A phenylalanine in a serine-rich loop is the most distinctive residue of this site on signal peptidase I from [Leptolyngbya] sp. PCC 7376. The binder is an antibody Fv, numbered sequentially along each chain. All structures and binding effects described here are computed, and none is measured.

Target sequence: MVQISGDSMYPTYRDGTRVLVNLDAYLQKTPESKDVVLALHPFKIGVYIIKRVSHVTDDGRYFVVGDNSFSSSDSRGFGPLRLEKILGRVIETRSHE

Starting design: VH: EVQLVESGGGLIQPGGSLRLSCVVSGFTISDNYMSWIRQAPGKGLEWVSVILDNGHTYYADSVKGRFTISRDSSQNTLYLQMNSLRAEDTAVYYCARFGGAFDAWGQGTLVTVSS VL: DIQMTQSPSPLSASVGDRVTITCQASQDIHPFLNWYQQKPGKAPKLLIHDASNLQAGVPSRFSGSGSGTDFTFTISSLQPEDIATYYCQQGYGPPWTFGGGTKVEIK

In silico complex, binder last:
């Protein structure tokens, strides 16, 4: 169970939304376009991020973006992520009503 | 309300230095990608520099080694130190936030480099 | 660097006309292209992000489309207040680059 902090996935996930992450999603297959992933921030040690995979780059890395067009720190600034930074796939939310 | 207010522009001779400031309200600059964008009189827009939320900086080739972007998070203020100024640096300089697009802009400050 | 080629420039049209501006990127930028409006003496204003998504408060006569290298910005029925210069900008990654601009005038 992971809780969303911030607005980068608005309106898909609001600040404070709790989500389930399948940590085994990528043991046998790689992330695909449109998957929502839990990942490690490439430059902030110990910081987790939740973003959507836009595409796979020609060199096999994963370009991730937030769903919020007004507030996302993502691959458009820090570049695409290596697979090792992608920890799992978001699969479910727990609604607060 | 989001506001970005630039200051520090003026007339300077070639080789001189200026420091631009951008005071921000309505959001925290250290949580965002903050950028300078310039526009020479009668010309198009040119990106100059960015500081990422992690503090990493990037520069356009035309200004590398001469310009330094920085911030003071306690004052919510972005800076551009401009050294070794040239006539081609003459422009209106805008402070802007990037979050996938430049969605918030200041009104700009004019820098004129002329003998 | 990703070069952005914008056309036409300038453009004259009548009130009520459909106006189309195109933008071509020198490499694949997926949908990460933004459109801005700038009126004289003012800062640019973001109209459309990520090729086709209108900003809040932007009139529905403005639209955008495209992905990859070829992008289109359309004003379905030109209004007098739409006199401005329009810029495309690749938002894929730094160094962020802009098209040369299209000045739209009423003839």

The loop phenylalanine is target F70. Target R76 lies in a nearby helical segment, and target H55, F63 and V65 lie in strands. The starting design, which is the first running best, has no reliably modelled position on the target.

## Candidate 1

Heavy-chain D103M + light-chain H30L put hydrophobic side chains in CDR-H3 and CDR-L1, where no contacts can yet be assigned. Following these mutations, the binder is predicted to bind less tightly. Its placement remains uncertain, so contacts cannot explain the decline.

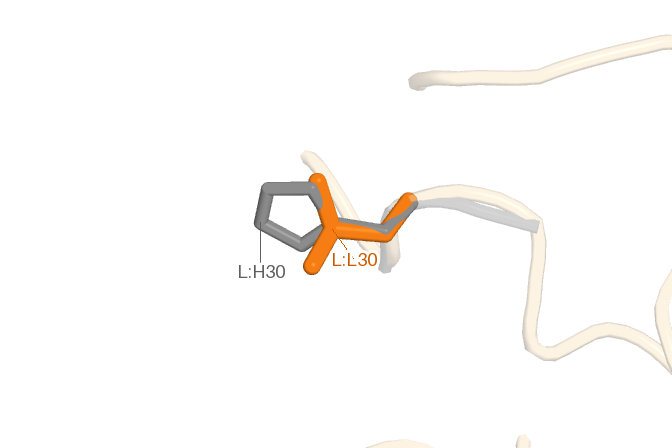
Light-chain H30L, with the old binder laid onto the new pose, has the old side chain in gray and the new in orange, while target residues, blue in other close-ups, are too distant to draw. These views use one predicted model apiece and draw its polar contacts as dashes; only those that persist from model to model count as bonds in the text.

## Candidate 2

Heavy-chain R97I + G100V + D103L replace two charged residues and a glycine in CDR-H3, again without known contacts. The variant's predicted affinity seems lower than that of the running best. The more hydrophobic loop still yields no dependable binding mode to interpret.

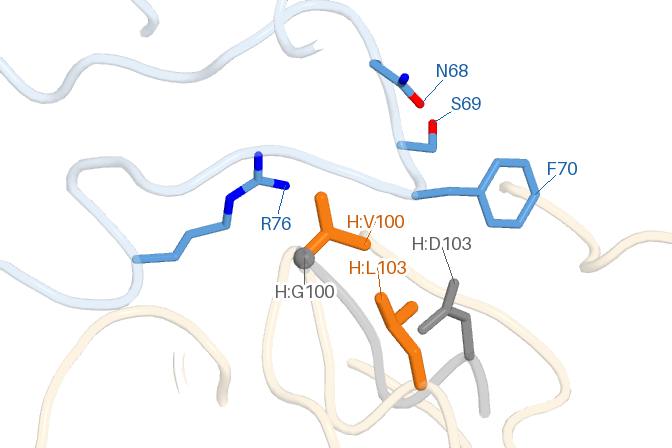
Heavy-chain G100V + D103L are shown with target N68, S69, F70 and R76.

## Candidate 3

Light-chain W96Y exchanges a CDR-L3 tryptophan, whose contacts are undefined, for a smaller aromatic residue. In this variant, the modelled association is far stronger than in the running best. The complex now has a defined arrangement, with Y96 hydrogen-bonded to the backbone of target R76. Tyrosine's hydroxyl probably reaches a partner that the bulkier indole cannot. The mutation is carried forward.

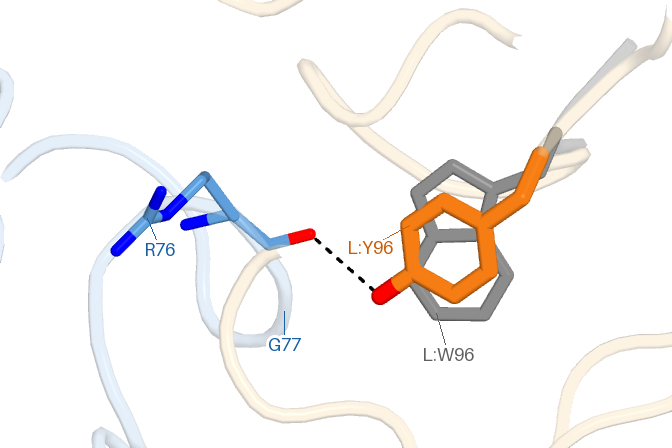
Light-chain W96Y is shown with target R76 and G77.

## Candidate 4

Heavy-chain N54G + D103Y alter a CDR-H2 asparagine resting against target K44 and a CDR-H3 aspartate resting against target F70. With both made, binding is predicted to be better.

Heavy-chain Y103 packs against target F70 and hydrogen-bonds to its backbone. Heavy-chain G54 only grazes target K44, and light-chain F32 loses contact with target S54. An aromatic ring plausibly suits the phenylalanine better than a carboxylate does, although the two effects are not separated. Both mutations are kept.

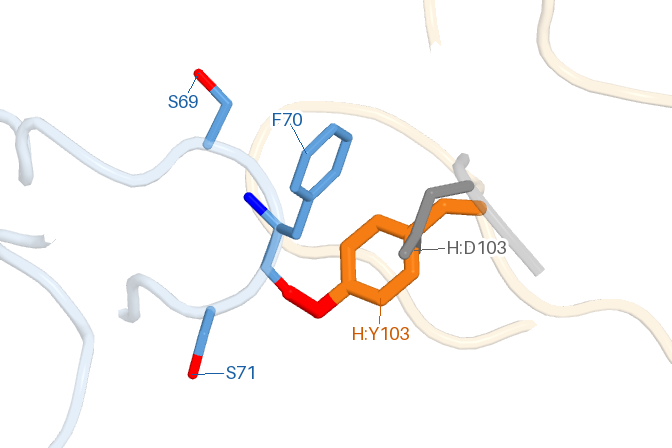
Heavy-chain D103Y is shown with target S69, F70 and S71.

## Candidate 5

The mutations are heavy-chain Y58H and light-chain F32L + Y92W. Heavy-chain Y58 brushes target G77, and light-chain F32 lies against target F63, V65 and R76. Light-chain Y92 packs against target H55 and F63 and hydrogen-bonds to H55.

In the prediction, this mutant looks like a large step backward. It can no longer be placed reliably. Reshaping both light-chain aromatics may spoil their fit against the strands, but no single mutation can be blamed.

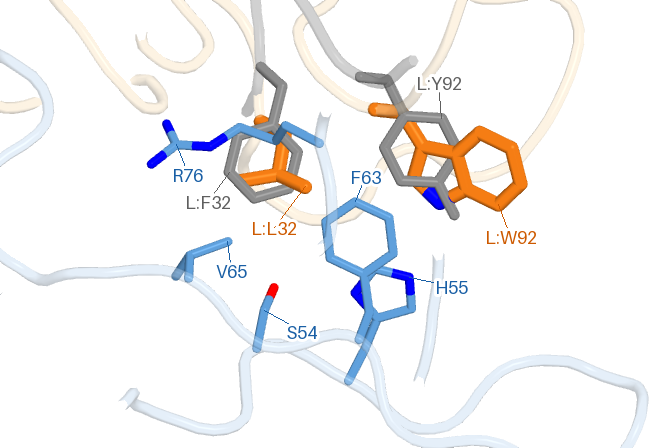
Light-chain F32L + Y92W are shown with target S54, H55, F63, V65 and R76.

## Candidate 6

Heavy-chain L52I + F98Y change a CDR-H2 leucine lying on target G77 and a CDR-H3 phenylalanine at the fringe of target R76. Following these mutations, the binder is expected to bind about as tightly as the running best.

Heavy-chain I52 extends its packing to target F43 and F78, while Y98 remains peripheral. Heavy-chain D53 trades its salt bridge to target K44 and hydrogen bond to S73 for packing and a hydrogen bond with H41. Gains and losses may cancel, and the running best stands.

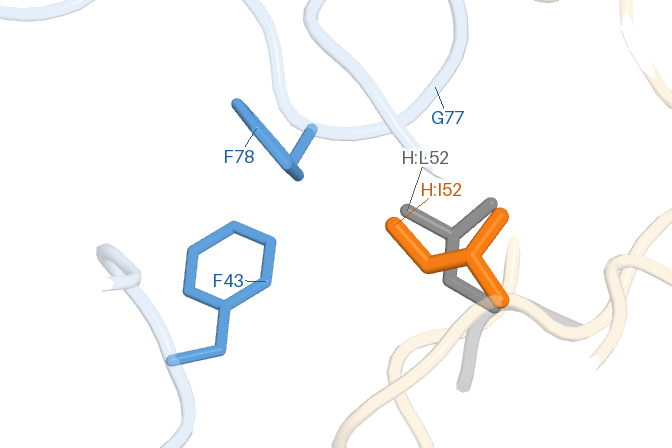
Heavy-chain L52I is shown with target F43, G77 and F78.

## Candidate 7

Heavy-chain Y33W + D53A accompany light-chain Y92H. In CDR-H1, Y33 packs against target S73 and G77 and hydrogen-bonds to the backbone of D74 and F78. Heavy-chain D53 bonds with target K44 and S73, and light-chain Y92 engages target H55 and F63.

The variant's computed affinity appears far lower than that of the running best. No trustworthy arrangement remains, perhaps because three polar anchors are disturbed at once.

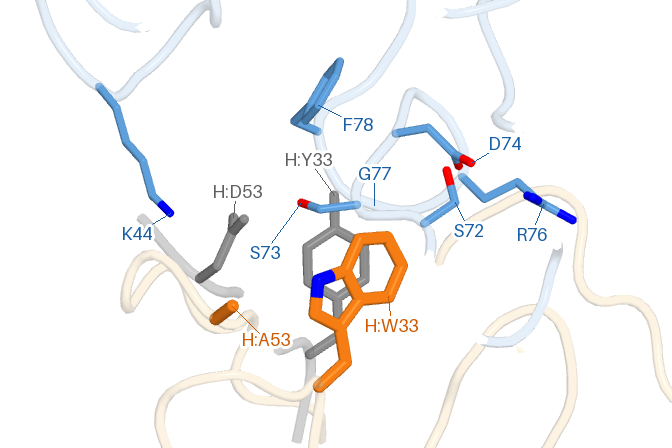
Heavy-chain Y33W + D53A are shown with target K44, S72, S73, D74, R76, G77 and F78.

## Candidate 8

Heavy-chain G99F adds a ring to a CDR-H3 position that lightly contacts target S69, F70, S72 and R76. In this variant, the predicted association is about as strong as in the running best.

Heavy-chain F99 lies along target F70, S71, S72 and S73, and heavy-chain Y33 gains a hydrogen bond to S73. The added contact brings no clear benefit, possibly because this surface is largely polar. Glycine is retained.

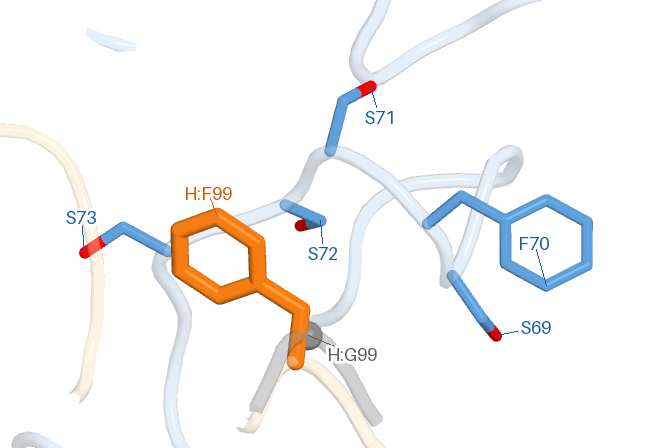
Heavy-chain G99F is shown with target S69, F70, S71, S72 and S73.

## Candidate 9

Heavy-chain F98L joins light-chain G93V + P94R in CDR-L3. All three original residues skim target R76, and P94 also skims target G77. With these mutations, binding is expected to be better.

Light-chain R94 hydrogen-bonds to the backbone of target G77, while heavy-chain L98 and light-chain V93 make no persistent target contact. New backbone-to-backbone hydrogen bonds join heavy-chain G100 to target S69 and F70, and heavy-chain A101 to F70. Heavy-chain D53 loses its bond to target S73. The gain may come from arginine's reach, a better-seated CDR-H3, or both. All three mutations are carried forward.

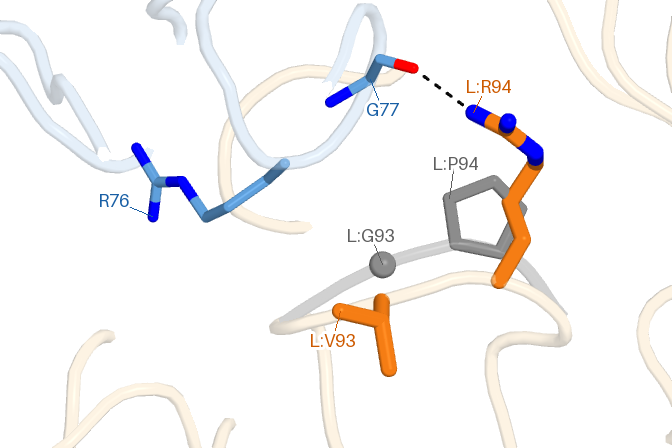
Light-chain G93V + P94R are shown with target R76 and G77.

## Candidate 10

Heavy-chain G99I + Y103D replace the glycine skirting target S69 through S72 and the tyrosine packed against target F70 and S71. As modelled, the mutant is a major setback.

Heavy-chain I99 packs against target F70 through S72, but D103 has no lasting contact, and heavy-chain G100 and A101 lose their backbone bonds to the target. Removing the ring and adding a branched side chain probably unseat CDR-H3.

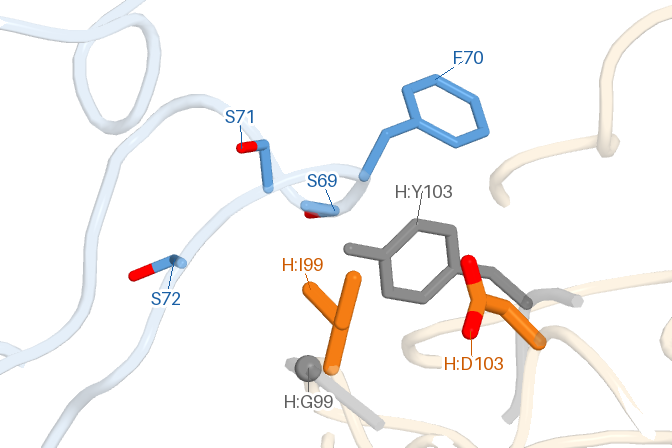
Heavy-chain G99I + Y103D are shown with target S69, F70, S71 and S72.

## Candidate 11

Light-chain D50R + Y92N affect two polar contacts. In CDR-L2, D50 forms a salt bridge with target R76 and a hydrogen bond with S69, while Y92 engages target H55 and F63. Following these mutations, the binder is predicted to bind much less tightly.

Light-chain R50 hydrogen-bonds to the backbone of target G66 but brings a positive charge close to R76. Light-chain N92 scarcely reaches the strands, and the CDR-H3 backbone bonds to target F70 disappear. Repulsion and lost aromatic packing probably both contribute.

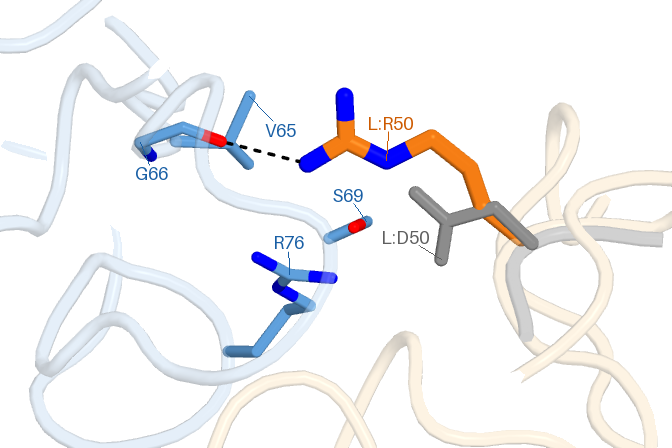
Light-chain D50R is shown with target V65, G66, S69 and R76.

## Candidate 12

Heavy-chain Y103S + light-chain Q55L change two residues packed against target F70, with Y103 also contacting target S71. The variant's predicted affinity seems lower than that of the running best.

Both replacements still touch target F70, and heavy-chain S103 hydrogen-bonds to its backbone. However, the contact with target S71 is lost, as are the bonds from heavy-chain G100 and A101 to F70. Serine may be too small to support the loop as tyrosine does.

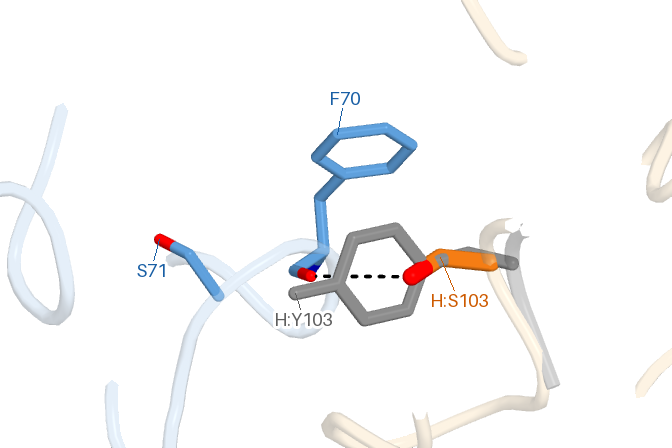
Heavy-chain Y103S is shown with target F70 and S71.

## Candidate 13

Heavy-chain Y103W + light-chain D50E enlarge the ring beside target F70 and S71 and lengthen the acid bonded to target S69 and R76. In this variant, the modelled association is weaker than in the running best.

Light-chain E50 preserves both interactions, and heavy-chain W103 packs against target S69 and F70. Yet the CDR-H3 backbone bonds to F70 are lost, along with its packing against light-chain H49. Either larger residue could be shifting a close fit.

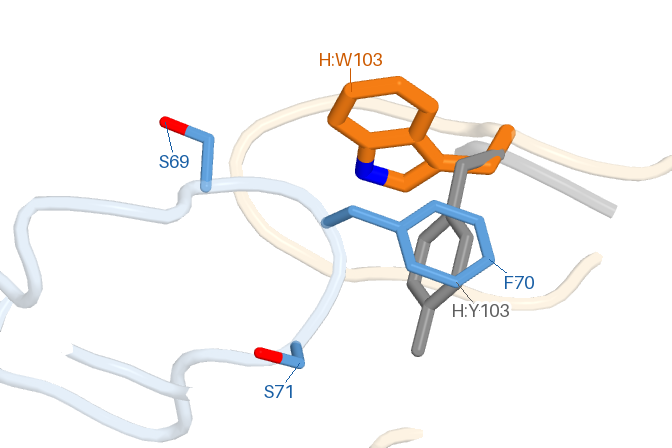
Heavy-chain Y103W is shown with target S69, F70 and S71.

## Candidate 14

Heavy-chain A101L accompanies light-chain H30F + R94L. The alanine bonds backbone to backbone with target F70, the histidine packs against and hydrogen-bonds to target H55, and the arginine bonds to the backbone of target G77. With these mutations, binding is predicted to be far poorer.

Heavy-chain L101 and light-chain F30 offer only packing, and light-chain L94 hardly contacts target G77. Heavy-chain G100 also loses its backbone bonds. Hydrophobic contact apparently fails to compensate for these hydrogen bonds.

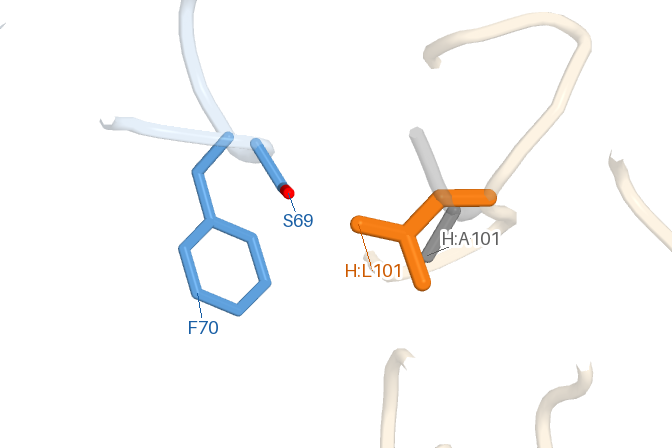
Heavy-chain A101L is shown with target S69 and F70.

## Candidate 15

Heavy-chain G99D alone places a carboxylate at the position bordering target S69 through S72. The prediction marks this mutant as a large step backward.

Heavy-chain D99 packs against target F70 through S72 and hydrogen-bonds to the backbone of S71 and S72. Meanwhile, heavy-chain G100 loses its bonds to target S69 and F70, and heavy-chain Y33 loses its bond to target D74. Since phenylalanine was tolerated here in an earlier background, the cost may reflect burying a charge or disturbing the backbone pairing, rather than size alone.

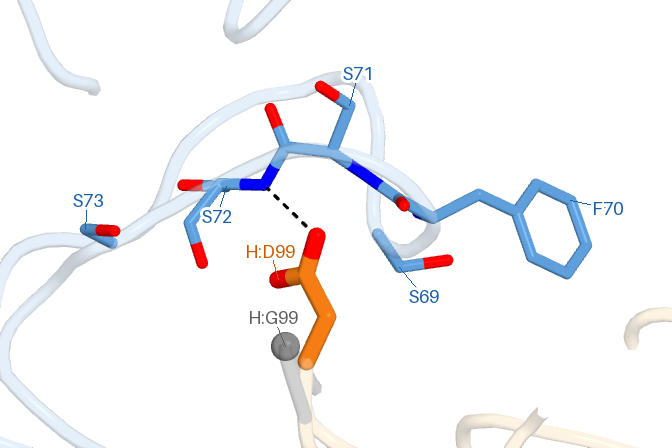
Heavy-chain G99D is shown with target S69, F70, S71, S72 and S73.

## Final design and target preferences

Candidate 9 is the overall best, carrying heavy-chain N54G + F98L + D103Y and light-chain G93V + P94R + W96Y. It is predicted to bind far better than the starting design, with a confidently modelled interface.

Final design: VH: EVQLVESGGGLIQPGGSLRLSCVVSGFTISDNYMSWIRQAPGKGLEWVSVILDGGHTYYADSVKGRFTISRDSSQNTLYLQMNSLRAEDTAVYYCARLGGAFYAWGQGTLVTVSS VL: DIQMTQSPSPLSASVGDRVTITCQASQDIHPFLNWYQQKPGKAPKLLIHDASNLQAGVPSRFSGSGSGTDFTFTISSLQPEDIATYYCQQGYVRPYTFGGGTKVEIK

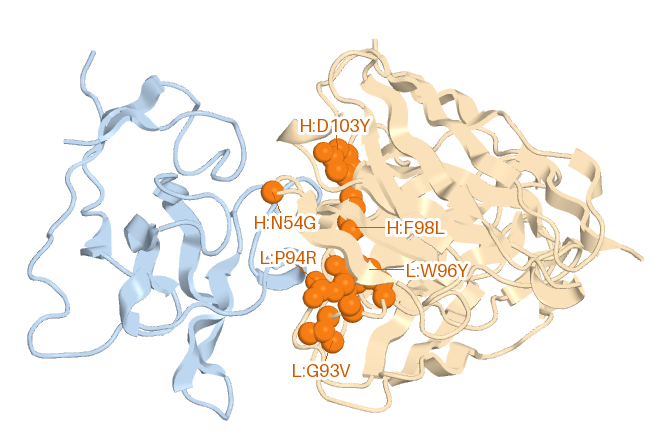
The final complex has the target in pale blue, the binder in pale orange and side chains that differ from the start as orange spheres.

At target S69 and F70, the predictions favor backbone pairing with small residues at heavy-chain 100 and 101, flanked by glycine at 99. Heavy-chain Y103 and light-chain H49 and Q55 pack around F70.

Around target R76 and G77, they favor an acid at light-chain 50, an aromatic ring at 32, and backbone-bonding side chains at 94 and 96. Tyrosine at light-chain 96 is the only gain traced to a single mutation. Target H55 and F63 are served by the polar rings of light-chain H30 and Y92. Heavy-chain Y33 bonds to the backbone of target D74, heavy-chain D53 pairs with target K44, and heavy-chain L52 and H56 cover target F78 and F43, respectively.

The predictions disfavor aspartate at heavy-chain 99. On evidence from combined mutations, they also disfavor positive charge facing target R76, replacing heavy-chain Y103 or light-chain Y92, and exchanging hydrogen bonds for hydrophobic bulk. New side-chain contacts do not appear to repay the loss of CDR-H3 backbone pairing.